A two-helix minibinder against shikimate kinase

The starting design is a 72-residue minibinder whose two helices both lie against shikimate kinase, a bacterial enzyme of the pathway that supplies aromatic amino acids.

Target sequence: MYSPRSSAATRLTRCGEISMATSHRSRPVLAADLTVPNLILVGLPGSGKSTVGRALANALGRDFLDFDVEIERRQGVTVSEIFGERGEAAFRALEVALTRELKDSANLVLAPGGGWITNPSCLELLRPPAQVIYLQIDPARALARMAAEAANRPLLRHPNPLQQLERLLAARKDLYLLADHTLRVDALGEKEVVADIVALASRPLGD

Starting binder sequence: SARRRARIALDFALLEHLFNRLDRLADAYQGSGGEDRERVRRRMERVLREILRLIAKISANGALLAREEAAE

The first helix makes most of the contacts. Binder L10, L14 and H17 gather around target F83, while binder I8 and F12 rest against target L168. Binder E16, R21 and R24 form salt bridges with target R172, E72 and D66, respectively. The second helix adds L48, L52, I55 and S59, which meet the target between A150 and P161. All structures and outcomes here come from a structural model, so they are plausible predictions that no experiment has checked. Every substitution is in the binder, and each variant is made from the running best and compared with it.

The first variant, D23V, sends computed binding sharply down. Binder D23 sits near the like charge of target E149, but with valine removing that repulsion, the model can no longer place the binder reliably. The aspartate may offer something that outweighs its awkward neighbour, and it stays.

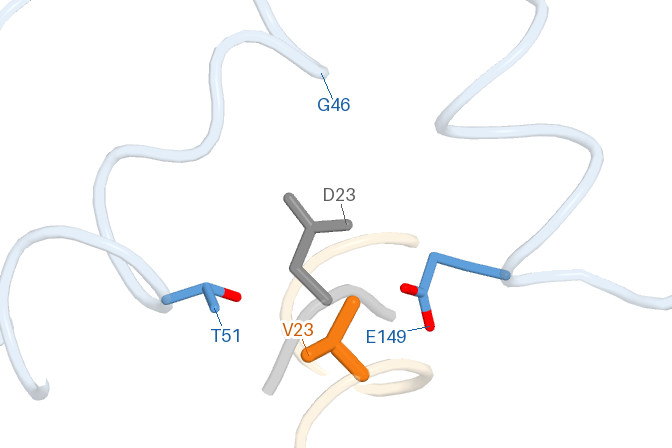
D23V beside target G46, T51 and E149, with the old side chain in gray, the new one in orange and the target's residues in blue. These views use one predicted model apiece and draw its polar contacts as dashes; the discussion ignores those that don't recur across predictions.

With R21A and R24M together, predicted binding is weaker. The arginines had paired with target E72 and D66, and binder R24 also lay against target V69. Neither replacement can form a salt bridge, and no dependable pose emerges. Lost charge pairing is a likely cause, though the cost cannot be divided between the two positions.

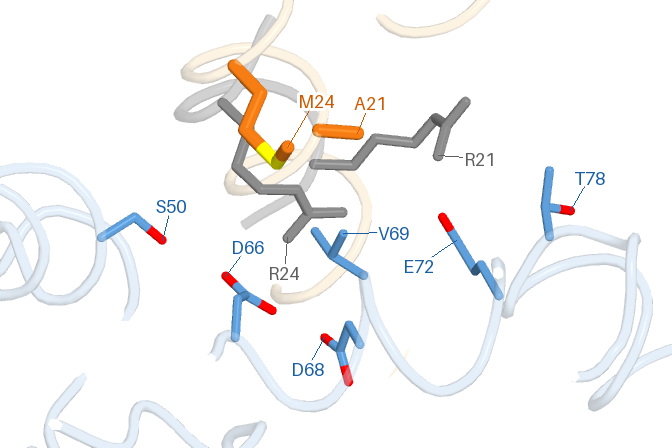
R21A and R24M, shown with target S50, D66, D68, V69, E72 and T78.

Combining E16Q with R21H makes the design less likely to bind, by the model. Binder E16 had touched target P45 and paired with target R172, while binder R21 paired with target E72. Glutamine is neutral and histidine mostly so, which may explain why the binder's placement becomes uncertain. The starting design remains the running best.

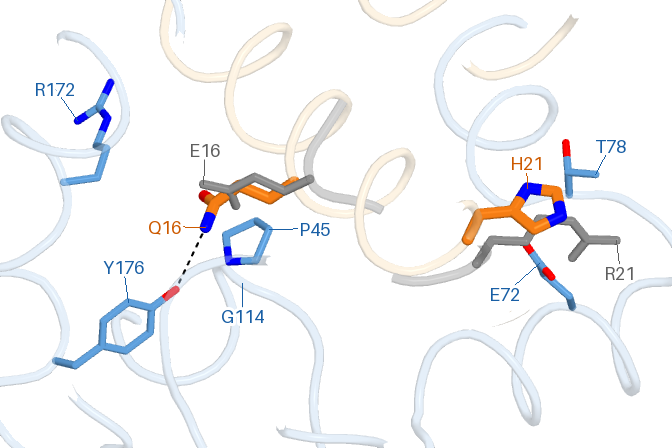
E16Q and R21H among target P45, E72, T78, G114, R172 and Y176.

D23L makes predicted binding much weaker and is set aside. Like valine, leucine removes the charge near target E149 and leaves the model unsure how the binder sits. Leucine is comfortable in helices, so valine's poor helix preference is unlikely to be the whole explanation. The site seems to disfavor a hydrophobic replacement.

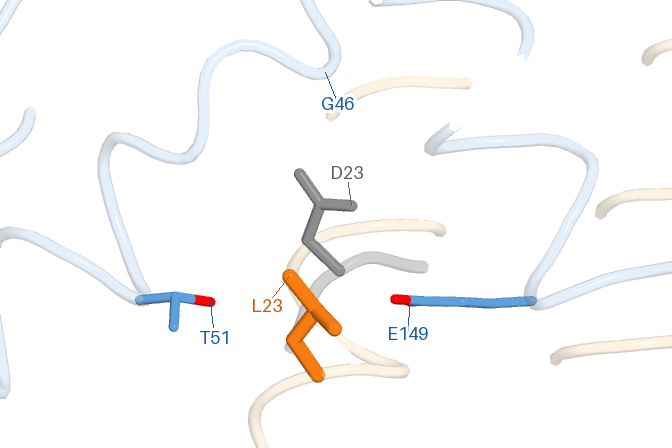
D23L with target G46, T51 and E149.

With G31R, computed binding goes up by a large margin. The glycine had no consistent partner, whereas the arginine lies against target R54. Both are positive, but arginines can stack their flat ends, and that contact may offset the repulsion. Elsewhere, binder F19 gains target P45, binder A26 reaches target E149, and binder D23 hydrogen-bonds to the backbone of target G46. Replacing a flexible glycine may also steady the helix. This variant becomes the running best.

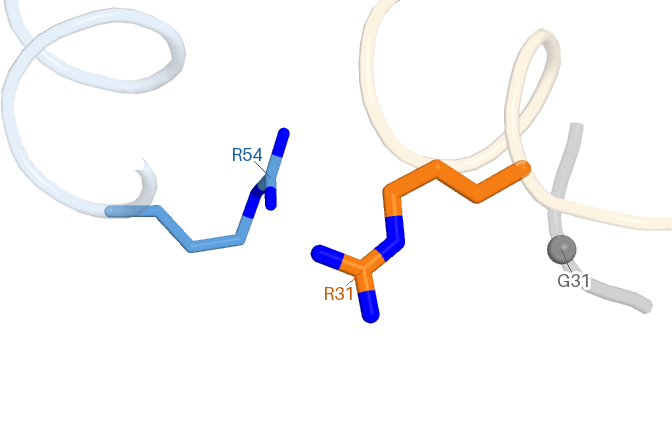
G31R next to target R54.

L14R leaves the design far less likely to bind, by the model, and is not kept. The leucine lay against target S80 and F83, and the arginine retains only F83. Binder L10 and F12 lose target E88 and L169, respectively, although new contacts appear farther along. A long, charged side chain probably suits this aromatic patch less well than a compact hydrophobic one.

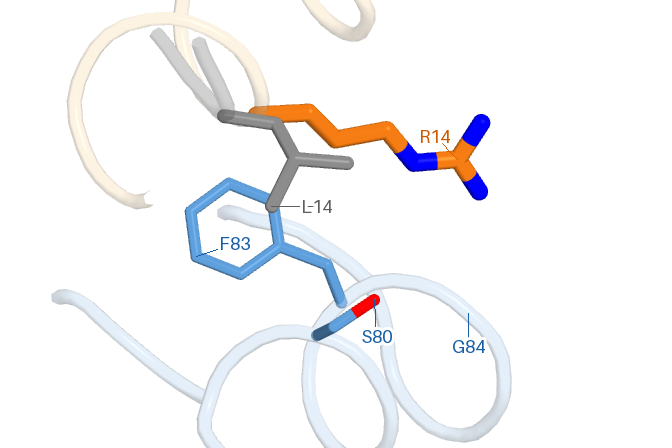
L14R with target S80, F83 and G84.

A13L and I55M, made together, bring computed binding down. Binder L13 keeps the alanine's contact with target F83 and adds target E88. Binder M55 keeps target L165 but trades target P161 for L155. Binder L15 also reaches target L165, while the hydrogen bond from binder D23 to target G46 disappears. These mixed changes do not clearly explain the decline, and neither substitution is carried forward.

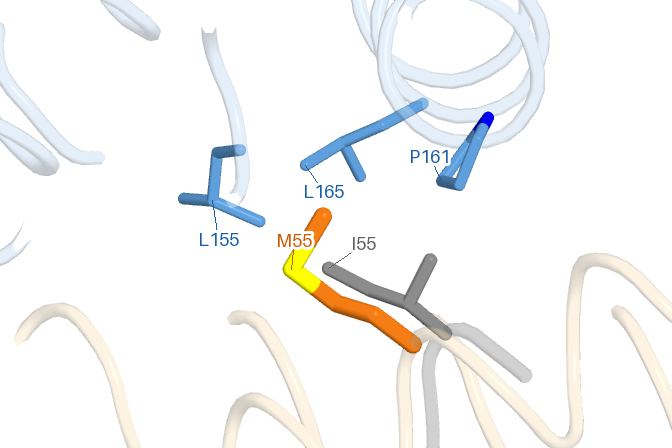
I55M with target L155, P161 and L165.

For D23K, predicted binding is much weaker. Lysine might seem a natural partner for target E149, but it cannot accept a hydrogen bond as the aspartate probably does from the backbone of target G46, and the model finds no convincing arrangement. Target G46 lies in a glycine-rich loop of the kind that cradles phosphate. A preference there for negative charge would fit the valine, leucine and lysine results alike.

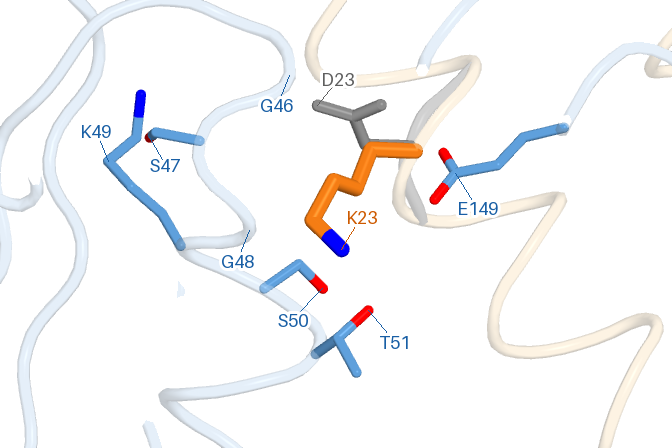
D23K laid onto the earlier design's pose, with target G46, S47, G48, K49, S50, T51 and E149.

The pair N20W and S59T lowers computed binding steeply, leaving the running best unchanged. Binder N20 had only grazed target P45, K49 and G114, and binder S59 had no regular partner. The variant cannot be placed with confidence. Tryptophan may be too bulky for the space between the target's loops, but its effect is not separated from the threonine's.

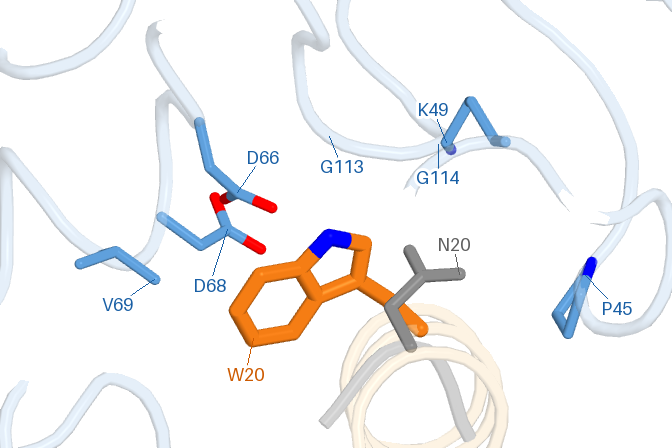
N20W amid target P45, K49, D66, D68, V69, G113 and G114.

L48I makes predicted binding stronger. The leucine touched target R153, and the isoleucine keeps that contact while adding target A150. Binder L52 gains target R153, and binder I55 moves from target P161 to L156, so the different branching may seat the second helix better. Binder D23 now rests against target E149 and loses its hydrogen bond to target G46, which suggests that this bond alone does not account for the aspartate's value. L48I joins G31R in the running best.

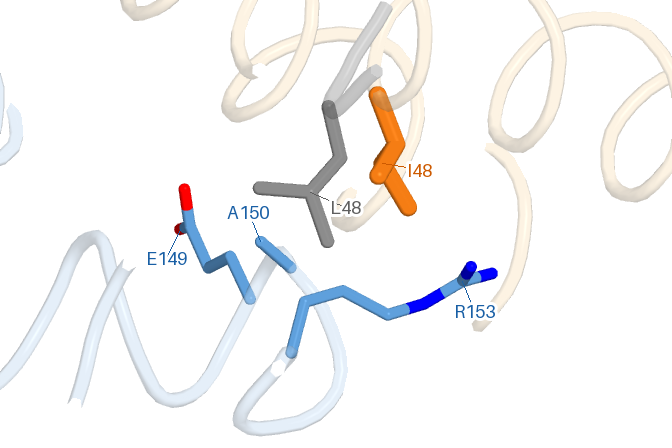
L48I beside target E149, A150 and R153.

With R21Y, the model rates the design far less likely to bind. The salt bridge to target E72 is gone, and the tyrosine finds no lasting contact in its place. Binder R31 also comes away from target R54, and binder I55 from target L156. A neutral ring appears to be a poor match for this acidic neighbourhood, and the arginine stays.

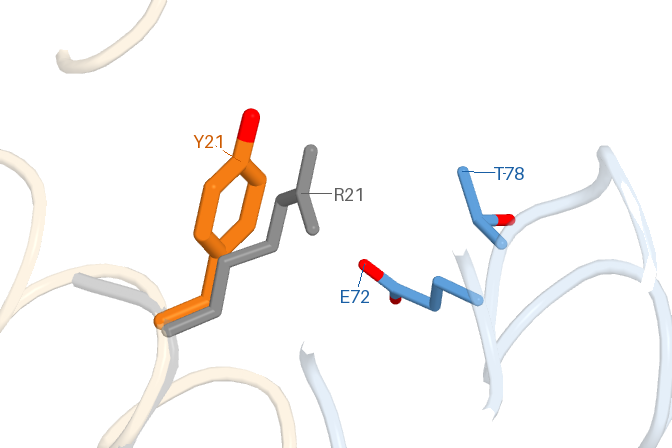
R21Y with target E72 and T78.

L22S leaves computed binding about where it was. The leucine lay against target E149 and A150, whereas the serine makes no consistent contact, and a hydrogen bond from the backbone of binder I58 to target Q164 also goes. These contacts seem to contribute little. The running best keeps its leucine.

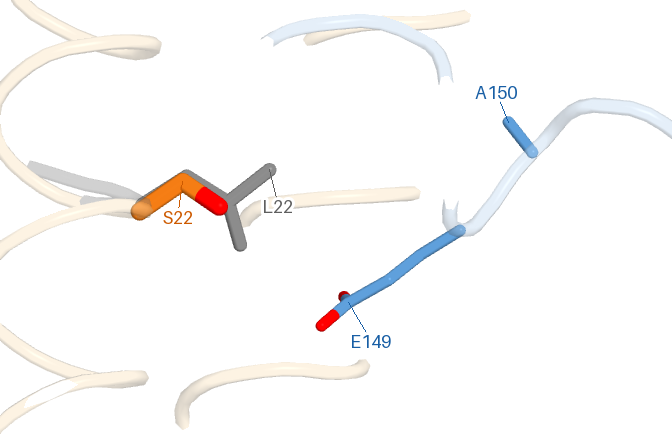
L22S near target E149 and A150.

When S59E and G62E are introduced together, computed binding goes up. The serine had only brushed target P161 and Q164, and the glycine only Q164. Now binder E59 hydrogen-bonds to target N160, and binder E62 forms a salt bridge with target R167. The binder shifts as well: its F12 leaves target L169 and R172 for R167, its L15 reaches target Q164, and its E16 meets target G114. The longer side chains plausibly anchor the second helix, though neither can be credited alone. Both are carried forward.

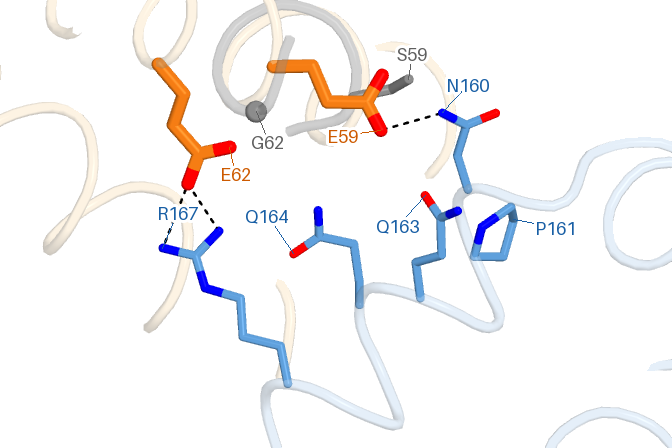
S59E and G62E with target N160, P161, Q163, Q164 and R167.

R21K makes little difference to predicted binding and is not adopted. The lysine loses the salt bridge to target E72 and only skims target T78, so that particular bridge seems dispensable in this design. Since the variants with alanine, histidine or tyrosine here all fared worse, a positive charge in the area may matter more than an exact pairing.

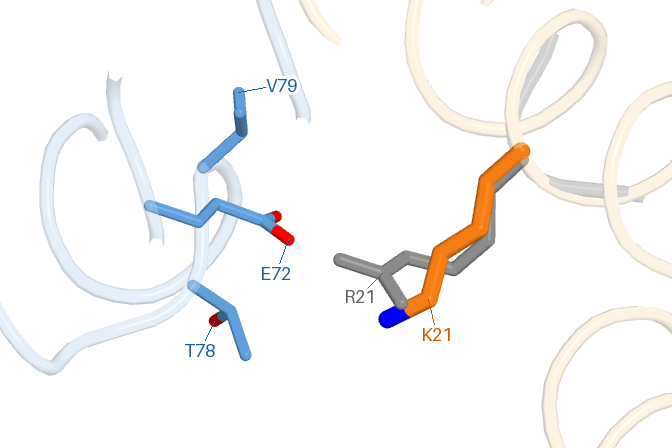
R21K with target E72, T78 and V79.

After E59K, computed binding is essentially unchanged. The lysine still lies against target N160 but lacks the glutamate's hydrogen bond. Tolerance of a reversed charge suggests that binder position 59 need not be acidic, and hints that the earlier gain came from binder E62 or from side-chain length at 59. The glutamate is retained.

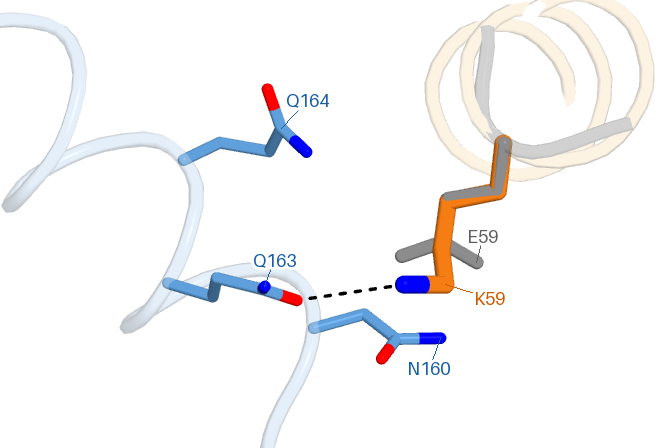
E59K beside target N160, Q163 and Q164.

The best design overall carries G31R, L48I, S59E and G62E. Its predicted binding is much stronger than that of the start, and the model is confident of its interface.

Final binder sequence: SARRRARIALDFALLEHLFNRLDRLADAYQRSGGEDRERVRRRMERVIREILRLIAKIEANEALLAREEAAE

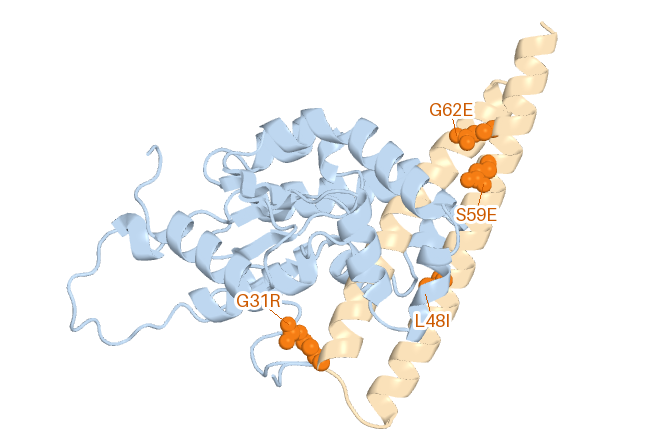
The whole final complex, with the target in pale blue, the binder in pale orange and the side chains that differ from the start as orange spheres.

Against this target, the predictions favor a first helix that combines a hydrophobic patch with a polar, charged stretch. Binder L10, A13 and L14 cover target F83, and binder F12 and F19 lie against target L168 and M146, respectively. Binder H17 hydrogen-bonds to target D68 and R92, and binder N20 to target K49. Binder E16, R24 and D27 pair with target R172, D66 and R54, although none was tested alone. The clearest preferences are for leucine at binder position 14, a positive side chain at 21, arginine over glycine at 31, and aspartate at 23, which again bonds to the backbone of target G46 in the final complex.

On the second helix, the predictions favor isoleucine at binder position 48, which ends up against target N152 and L155, and a long side chain of either charge at 59 together with glutamate at 62, facing target R167. Binder position 22, on the first helix, appears to have room for variation. The changes to avoid, by the model, are a hydrophobic or positive residue at binder position 23, arginine at 14 and tyrosine at 21. The paired substitutions also argue, less specifically, against removing the charges at 16 and 24 or adding bulk at 13 and 20.